Interviewer: The target is arsenate reductase from Campylobacterota: MIKVYGIKNCGSVKKALHFLEEHKIQYEFIDFKKTPPSQEELELWLKTIPLTTLCNHKGTTYKKLGLKDKNLSQEEIKDYLLKEPTLIKRPVISTPNETIVGFDLEKYEKMQW

The starting minibinder is: MSKRERVIEILEKLRDIIKKKLKAKPDKNVQQLLEDLIEKIERLKNNEIPDEEIQETVEDMYDYIGDYVDFNDEEEKVMDQLYALSLQ

This is the structural model for those sequences.
Amino acid sequence: MIKVYGIKNCGSVKKALHFLEEHKIQYEFIDFKKTPPSQEELELWLKTIPLTTLCNHKGTTYKKLGLKDKNLSQEEIKDYLLKEPTLIKRPVISTPNETIVGFDLEKYEKMQW
Amino acid sequence: MSKRERVIEILEKLRDIIKKKLKAKPDKNVQQLLEDLIEKIERLKNNEIPDEEIQETVEDMYDYIGDYVDFNDEEEKVMDQLYALSLQ
């Protein structure tokens, strides 16, 4: 089962969902605001996705929390991602073969879904 | 000037900046973003996005644009203006 994590009204998430639906790919949508990722899920994603990629350091949540100036350790950043899931770059897509982050049309077109 | 009108003005500036960047360096993901940005501006102008949803719209567009476009120092001032509207 393909899982798509994010916020449904987010532009990049909408693009990803549209792609999956247009190609008749079944998925389960998991809303970060309703169901934050578990620590186990986060650690699984981090096996293949760098923390610096997974954390949306350019986003509004990162700026509003003032994280740029806090000199956070990697463990502290992980803790923030768990309690403030809007820090996580969207969407996170978990497939049987890989986990990917963000909408990237060329990547999606080349992937084995 | 209303919040809606200020948001439209800033998004139109970003639209024009992104159009220039696409001419210099074509990118399919940035092209998709530009199309979504143009649509969002039209929906704001046509009152298809109610006032109570404008805050969320600004936050989404800020994050979306930032994910795909790198700005120089002058252009970043426009992004800062958009961020400031996300605080209201």

Designer: All structures and outcomes here are computed predictions, not measurements.

Interviewer: How would you classify the binder mutant Tyr62→Gln/Asp67→Leu/Tyr83→Arg: affinity-enhancing, affinity-reducing or neutral?

Designer: Strongly affinity-reducing, as predicted. Both tyrosines originally rest against target Thr60 and Lys63, with Tyr83 also reaching target Lys64. Arginine may be repelled there, but the mutant has no reliable placement, and no edit can be blamed alone.

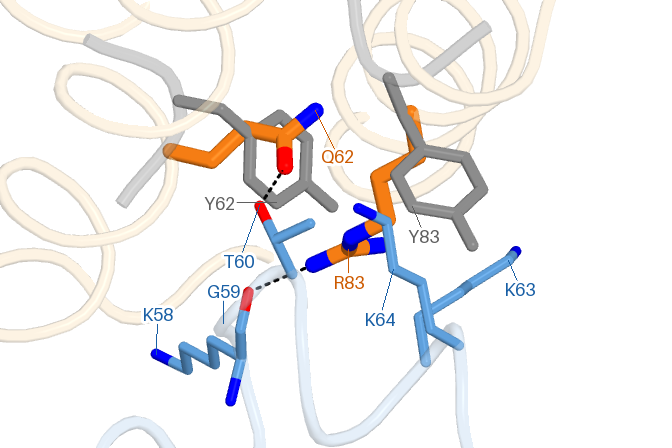
Tyr83→Arg and Tyr62→Gln near target Thr60, Lys63 and Lys64, with old side chains gray, new ones orange and target residues blue. In every panel, a dashed line is a polar contact in that particular model; a bond that most other predictions lack is treated as absent in the text.

Interviewer: Does Tyr62→Ala/Leu87→Asp weaken or strengthen binding?

Designer: It greatly weakens predicted binding, leaving the docking uncertain. The edits remove a ring beside target Thr60 and Lys63 and a leucine against target Lys64, so lost nonpolar contact is a plausible cause.

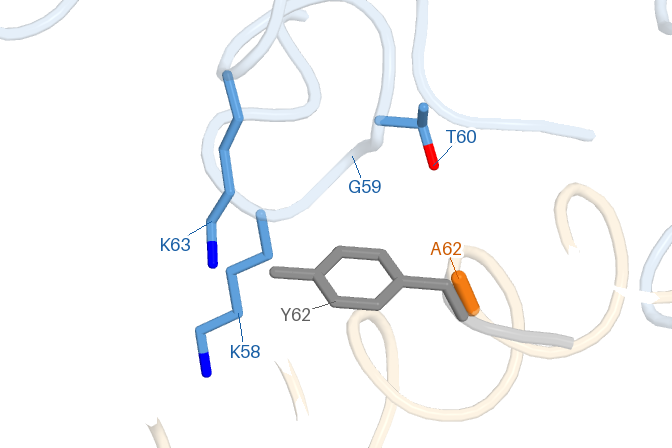
Tyr62→Ala near target Gly59, Thr60 and Lys63.

Interviewer: Can you tell me whether Val69→Asp damages the interface?

Designer: Yes, binding is expected to suffer badly. This loop valine only grazes target Lys58, and the mutant cannot be placed reliably, so the contacts don't explain the loss.

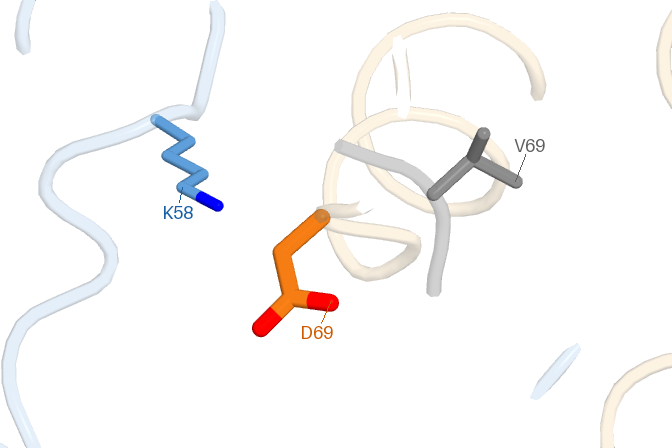
Val69→Asp near target Lys58.

Interviewer: How would you classify Asp60→Trp/Gly66→Trp?

Designer: Sharply affinity-reducing in the prediction, with no dependable arrangement. In the binder's third helix, Asp60 meets target Cys10 and hydrogen-bonds to the backbone of target Gly11, while Gly66's backbone bonds to target Lys58. Tryptophan may be too bulky at either spot.

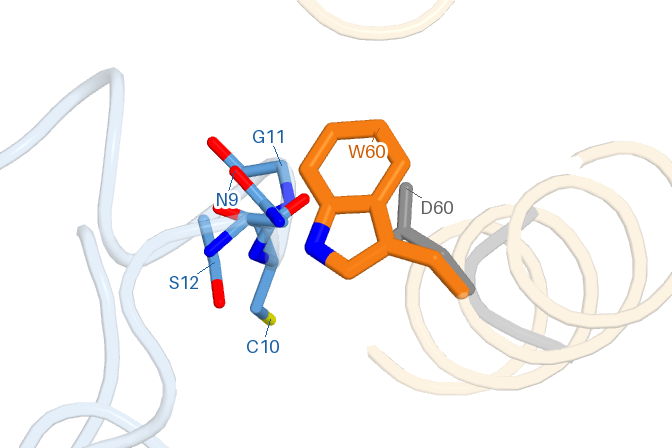
Asp60→Trp overlaid on the incumbent's pose, near target Cys10 and Gly11.

Interviewer: Does Glu56→Lys/Asp63→Leu/Tyr64→Met weaken or strengthen binding?

Designer: Modelled binding weakens greatly, and no trustworthy complex emerges. Binder Asp63 makes a salt bridge with target Arg90 and hydrogen-bonds to target Thr60's side chain and backbone. Leucine's side chain can do neither, though the other edits may contribute.

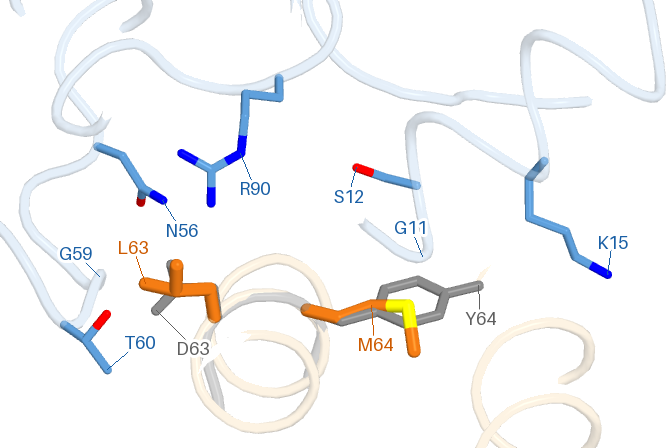
Asp63→Leu and Tyr64→Met overlaid on the incumbent's pose, near target Ser12, Thr60 and Arg90.

Interviewer: Does Leu87→Glu damage the interface?

Designer: No, predicted binding holds, and the starting design remains the incumbent. Leucine lies against target Lys64, whereas glutamate only skims it despite the opposite charge. That close contact seems dispensable.

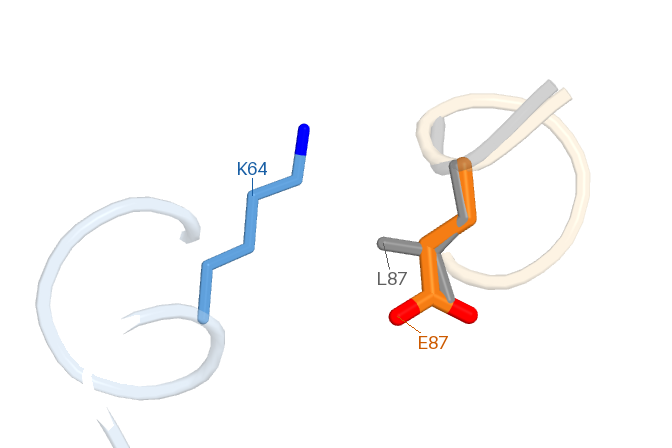
Leu87→Glu near target Lys64.

Interviewer: Which class does Asp67→Glu/Tyr83→Asp fall into?

Designer: Affinity-reducing, by prediction, with uncertain geometry. Binder Asp67 only brushes target Asn56 and Lys89, while Tyr83 covers target Thr60, Lys63 and Lys64. Losing the ring may outweigh any attraction to those lysines, but neither edit is isolated.

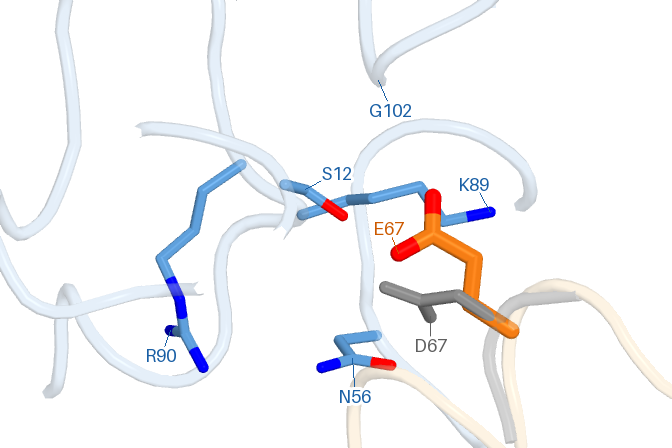
Asp67→Glu near target Asn56, Lys89 and Arg90.

Interviewer: Is binding weaker or stronger with Glu59→Arg?

Designer: Weaker, as modelled, and the binder's placement becomes doubtful. Glu59 forms a salt bridge with target Lys64, so reversing the charge probably turns attraction into repulsion.

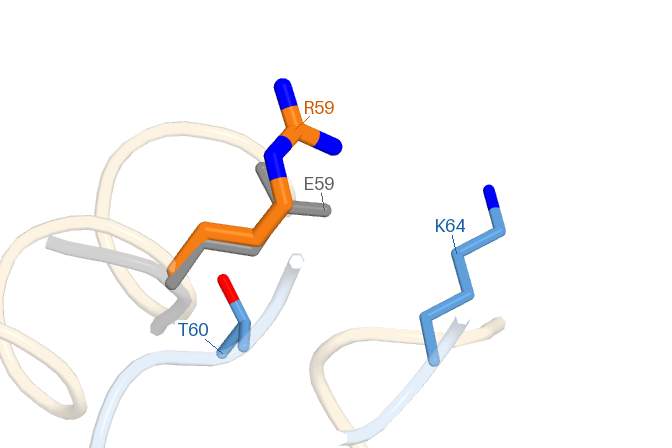
Glu59→Arg near target Thr60 and Lys64.

Interviewer: Would Asp63→Gly harm the interface?

Designer: Yes, predicted binding suffers severely, with no credible docking. This lone edit removes the carboxylate that engages target Thr60 and Arg90, suggesting it is an anchor. Glycine may also loosen the helix.

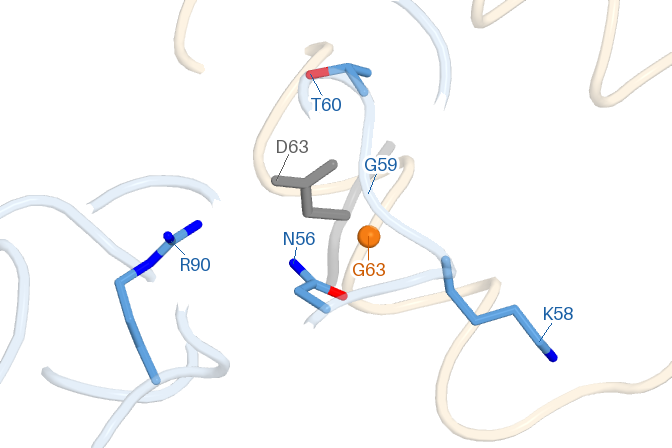
Asp63→Gly near target Gly59, Thr60 and Arg90.

Interviewer: How do you classify Asp60→Thr/Asp63→Gln?

Designer: Strongly affinity-reducing in the model, which settles on no clear complex. Glutamine can hydrogen-bond but lacks the charge to pair with target Arg90. That fits the anchor idea, although the edit beside target Cys10 could also matter.

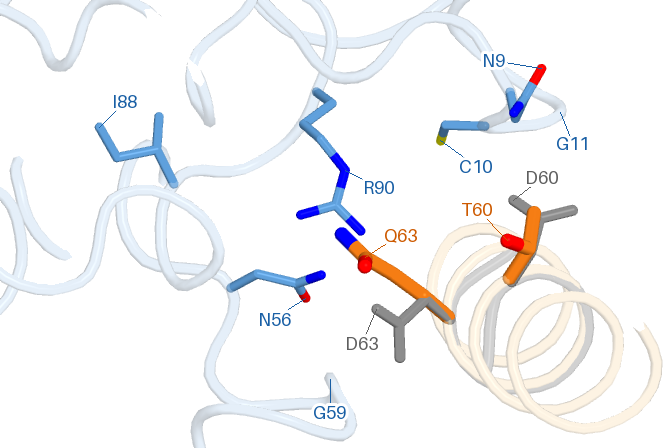
Asp63→Gln and Asp60→Thr overlaid on the incumbent's pose, near target Cys10, Gly11 and Arg90.

Interviewer: Does Lys28→His weaken or strengthen binding?

Designer: Neither; predicted binding is steady, and the incumbent stays. The binder docks differently, but neither side chain keeps a lasting target contact from this spot in the second helix.

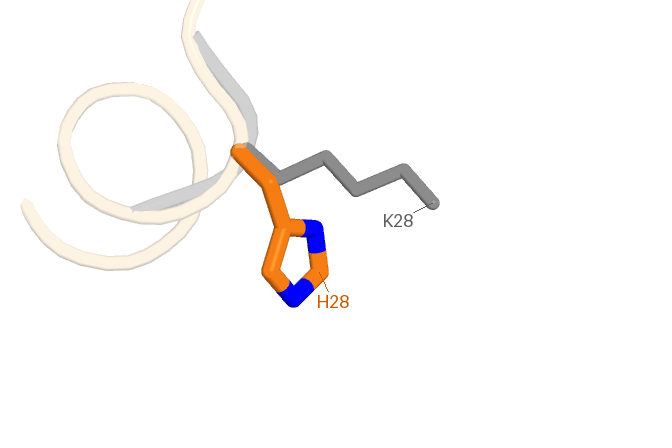
Lys28→His with the old binder overlaid on the new pose and no target residue close enough to draw.

Interviewer: Can you say whether Asp60→Thr/Tyr83→Phe damages the interface?

Designer: No, it benefits predicted binding, and this mutant becomes the incumbent. Phenylalanine keeps the contacts with target Thr60, Lys63 and Lys64, so the hydroxyl appears unnecessary. The binder's new threonine gives up the bond to target Gly11 and just grazes target Asn9. Elsewhere, binder Glu56 gains a hydrogen bond to that asparagine, and binder Asp80 a salt bridge to target Lys63. Neither edit earns the credit alone.

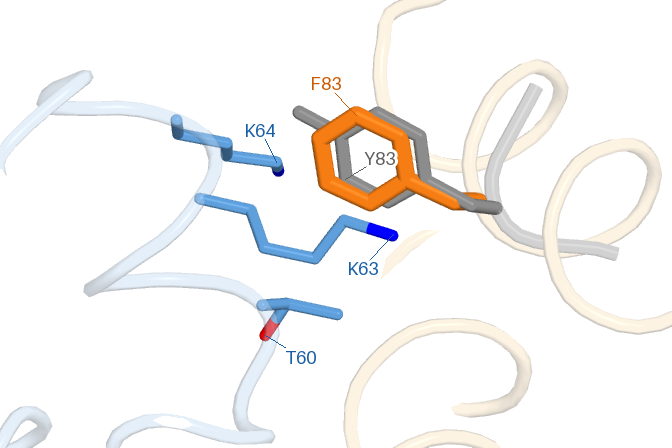
Tyr83→Phe near target Thr60, Lys63 and Lys64.

Interviewer: On that incumbent, how would you classify Asp67→Asn?

Designer: Predicted to be affinity-enhancing, so it carries forward. Either residue makes only light contact around target Asn56 and Lys89, but binder Asp36, Thr60 and Tyr64 now settle against target Lys15, Cys10 and Ser12, respectively. The neutral amide may help indirectly, by letting the helices seat better.

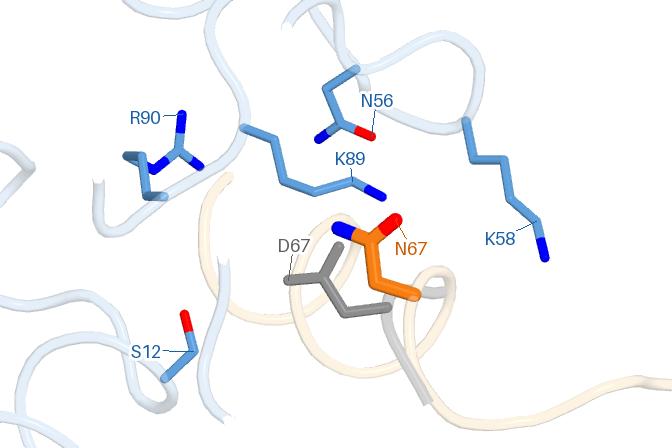
Asp67→Asn near target Asn56, Lys58 and Lys89.

Interviewer: Does Lys28→Phe/Asp36→Tyr/Glu59→Tyr weaken or strengthen binding?

Designer: It weakens computed binding drastically. The acids' salt bridges to target Lys15 and Lys64 vanish, and the binder sits differently, with Tyr59 against target Gly11 and the other new rings making no stable contact. Those charge pairs probably help orient it.

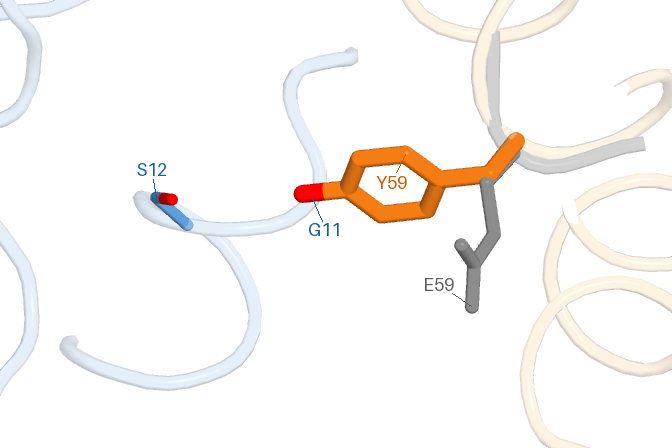
Glu59→Tyr near target Gly11 and Ser12, with the old binder overlaid on the new pose.

Interviewer: Would Glu59→Lys/Asp63→Phe/Tyr64→Phe damage the interface?

Designer: Yes, binding is expected to suffer heavily, and the geometry is unresolved. The acids paired with target Lys64 and Arg90 are both gone. Replacing either alone is already unfavorable, so this says little about Tyr64→Phe.

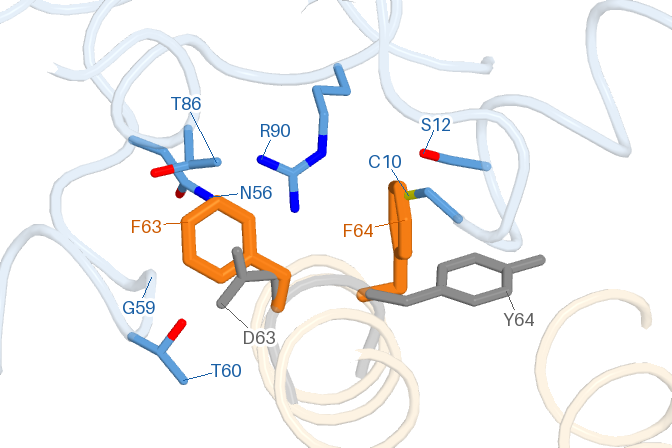
Asp63→Phe and Tyr64→Phe overlaid on the incumbent's pose, near target Ser12, Thr60 and Arg90.

Interviewer: Is Gln32→Met enhancing, reducing or neutral?

Designer: It enhances predicted affinity and joins the incumbent. In the binder's second helix, glutamine leans on target Lys15. Methionine keeps that contact and also reaches target Phe103, whose ring probably suits a flexible, nonpolar neighbor better than an amide.

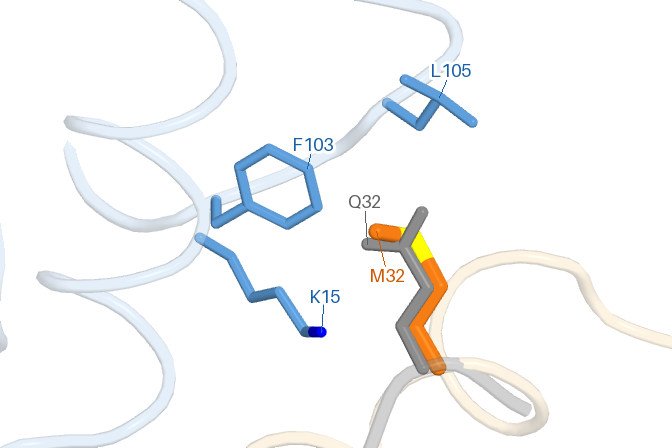
Gln32→Met near target Lys15, Phe103 and Leu105.

Interviewer: Does Leu37→Ser/Tyr64→Met/Leu87→Ala weaken or strengthen binding?

Designer: It strengthens modelled binding, and all three edits are kept. Met64 fits against target Gly11 and Ser12 as tyrosine does, Ala87 hardly reaches target Lys64, and position 37 has no persistent target contact either way.

Binder Met32 adds contact with target Ser12, and the salt bridge to target Lys15 passes from binder Asp36 to Glu35. Meanwhile, binder Asn29 loses its bond to target Asp104, and binder Tyr62 its contact with target Lys63. The gain may reflect this overall resettling, and can't be assigned to one edit.

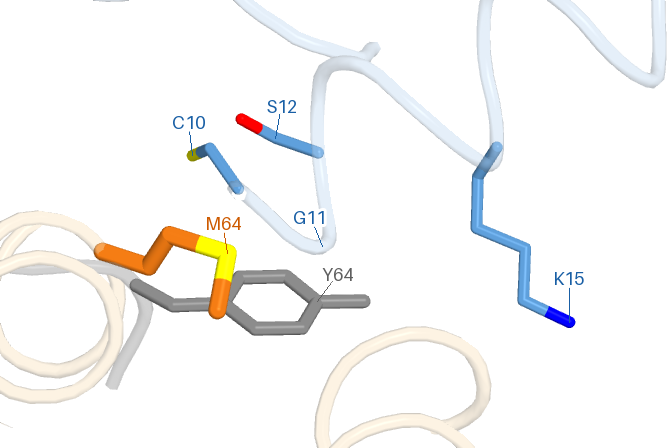
Tyr64→Met near target Cys10, Gly11, Ser12 and Lys15.

Interviewer: Can you tell me whether Asn29→Thr damages the interface?

Designer: Yes, predicted binding suffers greatly, so the incumbent stands. Asparagine hydrogen-bonds to the backbone of target Leu105, while threonine makes no sustained contact, perhaps because it is shorter and branched. Binder Glu35 and Asp36 also lose their close fit against target Lys15 and Gly11.

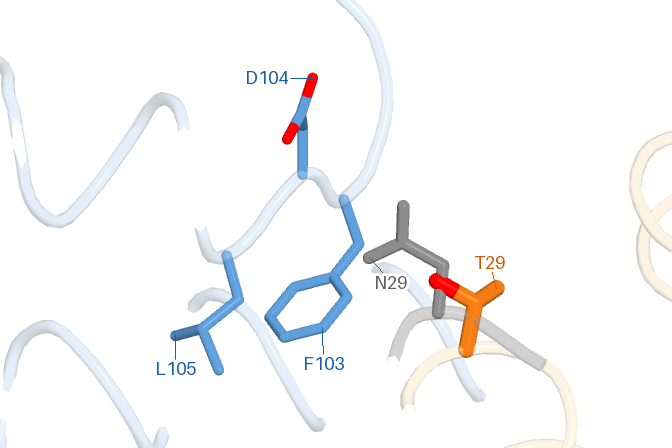
Asn29→Thr near target Phe103, Asp104 and Leu105.

Interviewer: Which design is best overall?

Designer: The one carrying Gln32→Met/Leu37→Ser/Asp60→Thr/Tyr64→Met/Asp67→Asn/Tyr83→Phe/Leu87→Ala. It is predicted to bind far better than the start, with a confidently modelled interface. Its sequence is: MSKRERVIEILEKLRDIIKKKLKAKPDKNVQMLLEDSIEKIERLKNNEIPDEEIQETVETMYDMIGNYVDFNDEEEKVMDQLFALSAQ

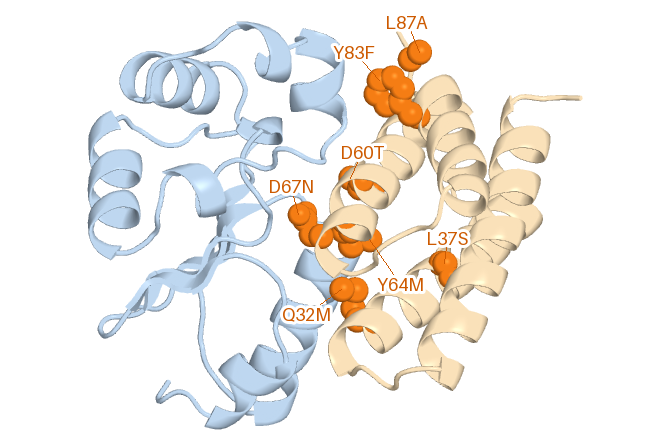
The final complex, with the target pale blue, the binder pale orange and side chains that differ from the start as orange spheres.

Interviewer: What does this target want from a binder?

Designer: The predictions favor precise polar anchors: Asp63 for target Thr60 and Arg90, Glu59 for target Lys64, and Asn29 for the backbone of target Leu105. Single edits also support nonpolar Met32 against target Phe103, and neutral Asn67, which ends up hydrogen-bonded to target Asn56.

Combined edits suggest, less firmly, aromatic rings at binder positions 62 and 83 beside target Thr60, methionine or tyrosine at 64 against target Gly11 and Ser12, and small residues at binder positions 60 and 66. Binder position 87 looks tolerant.

The predictions argue against replacing the anchors or facing target Lys64 with positive charge. Nor do they favor adding acids just because the target is rich in lysine: aspartate at binder position 69 fares badly, and glutamate at 87 gains nothing.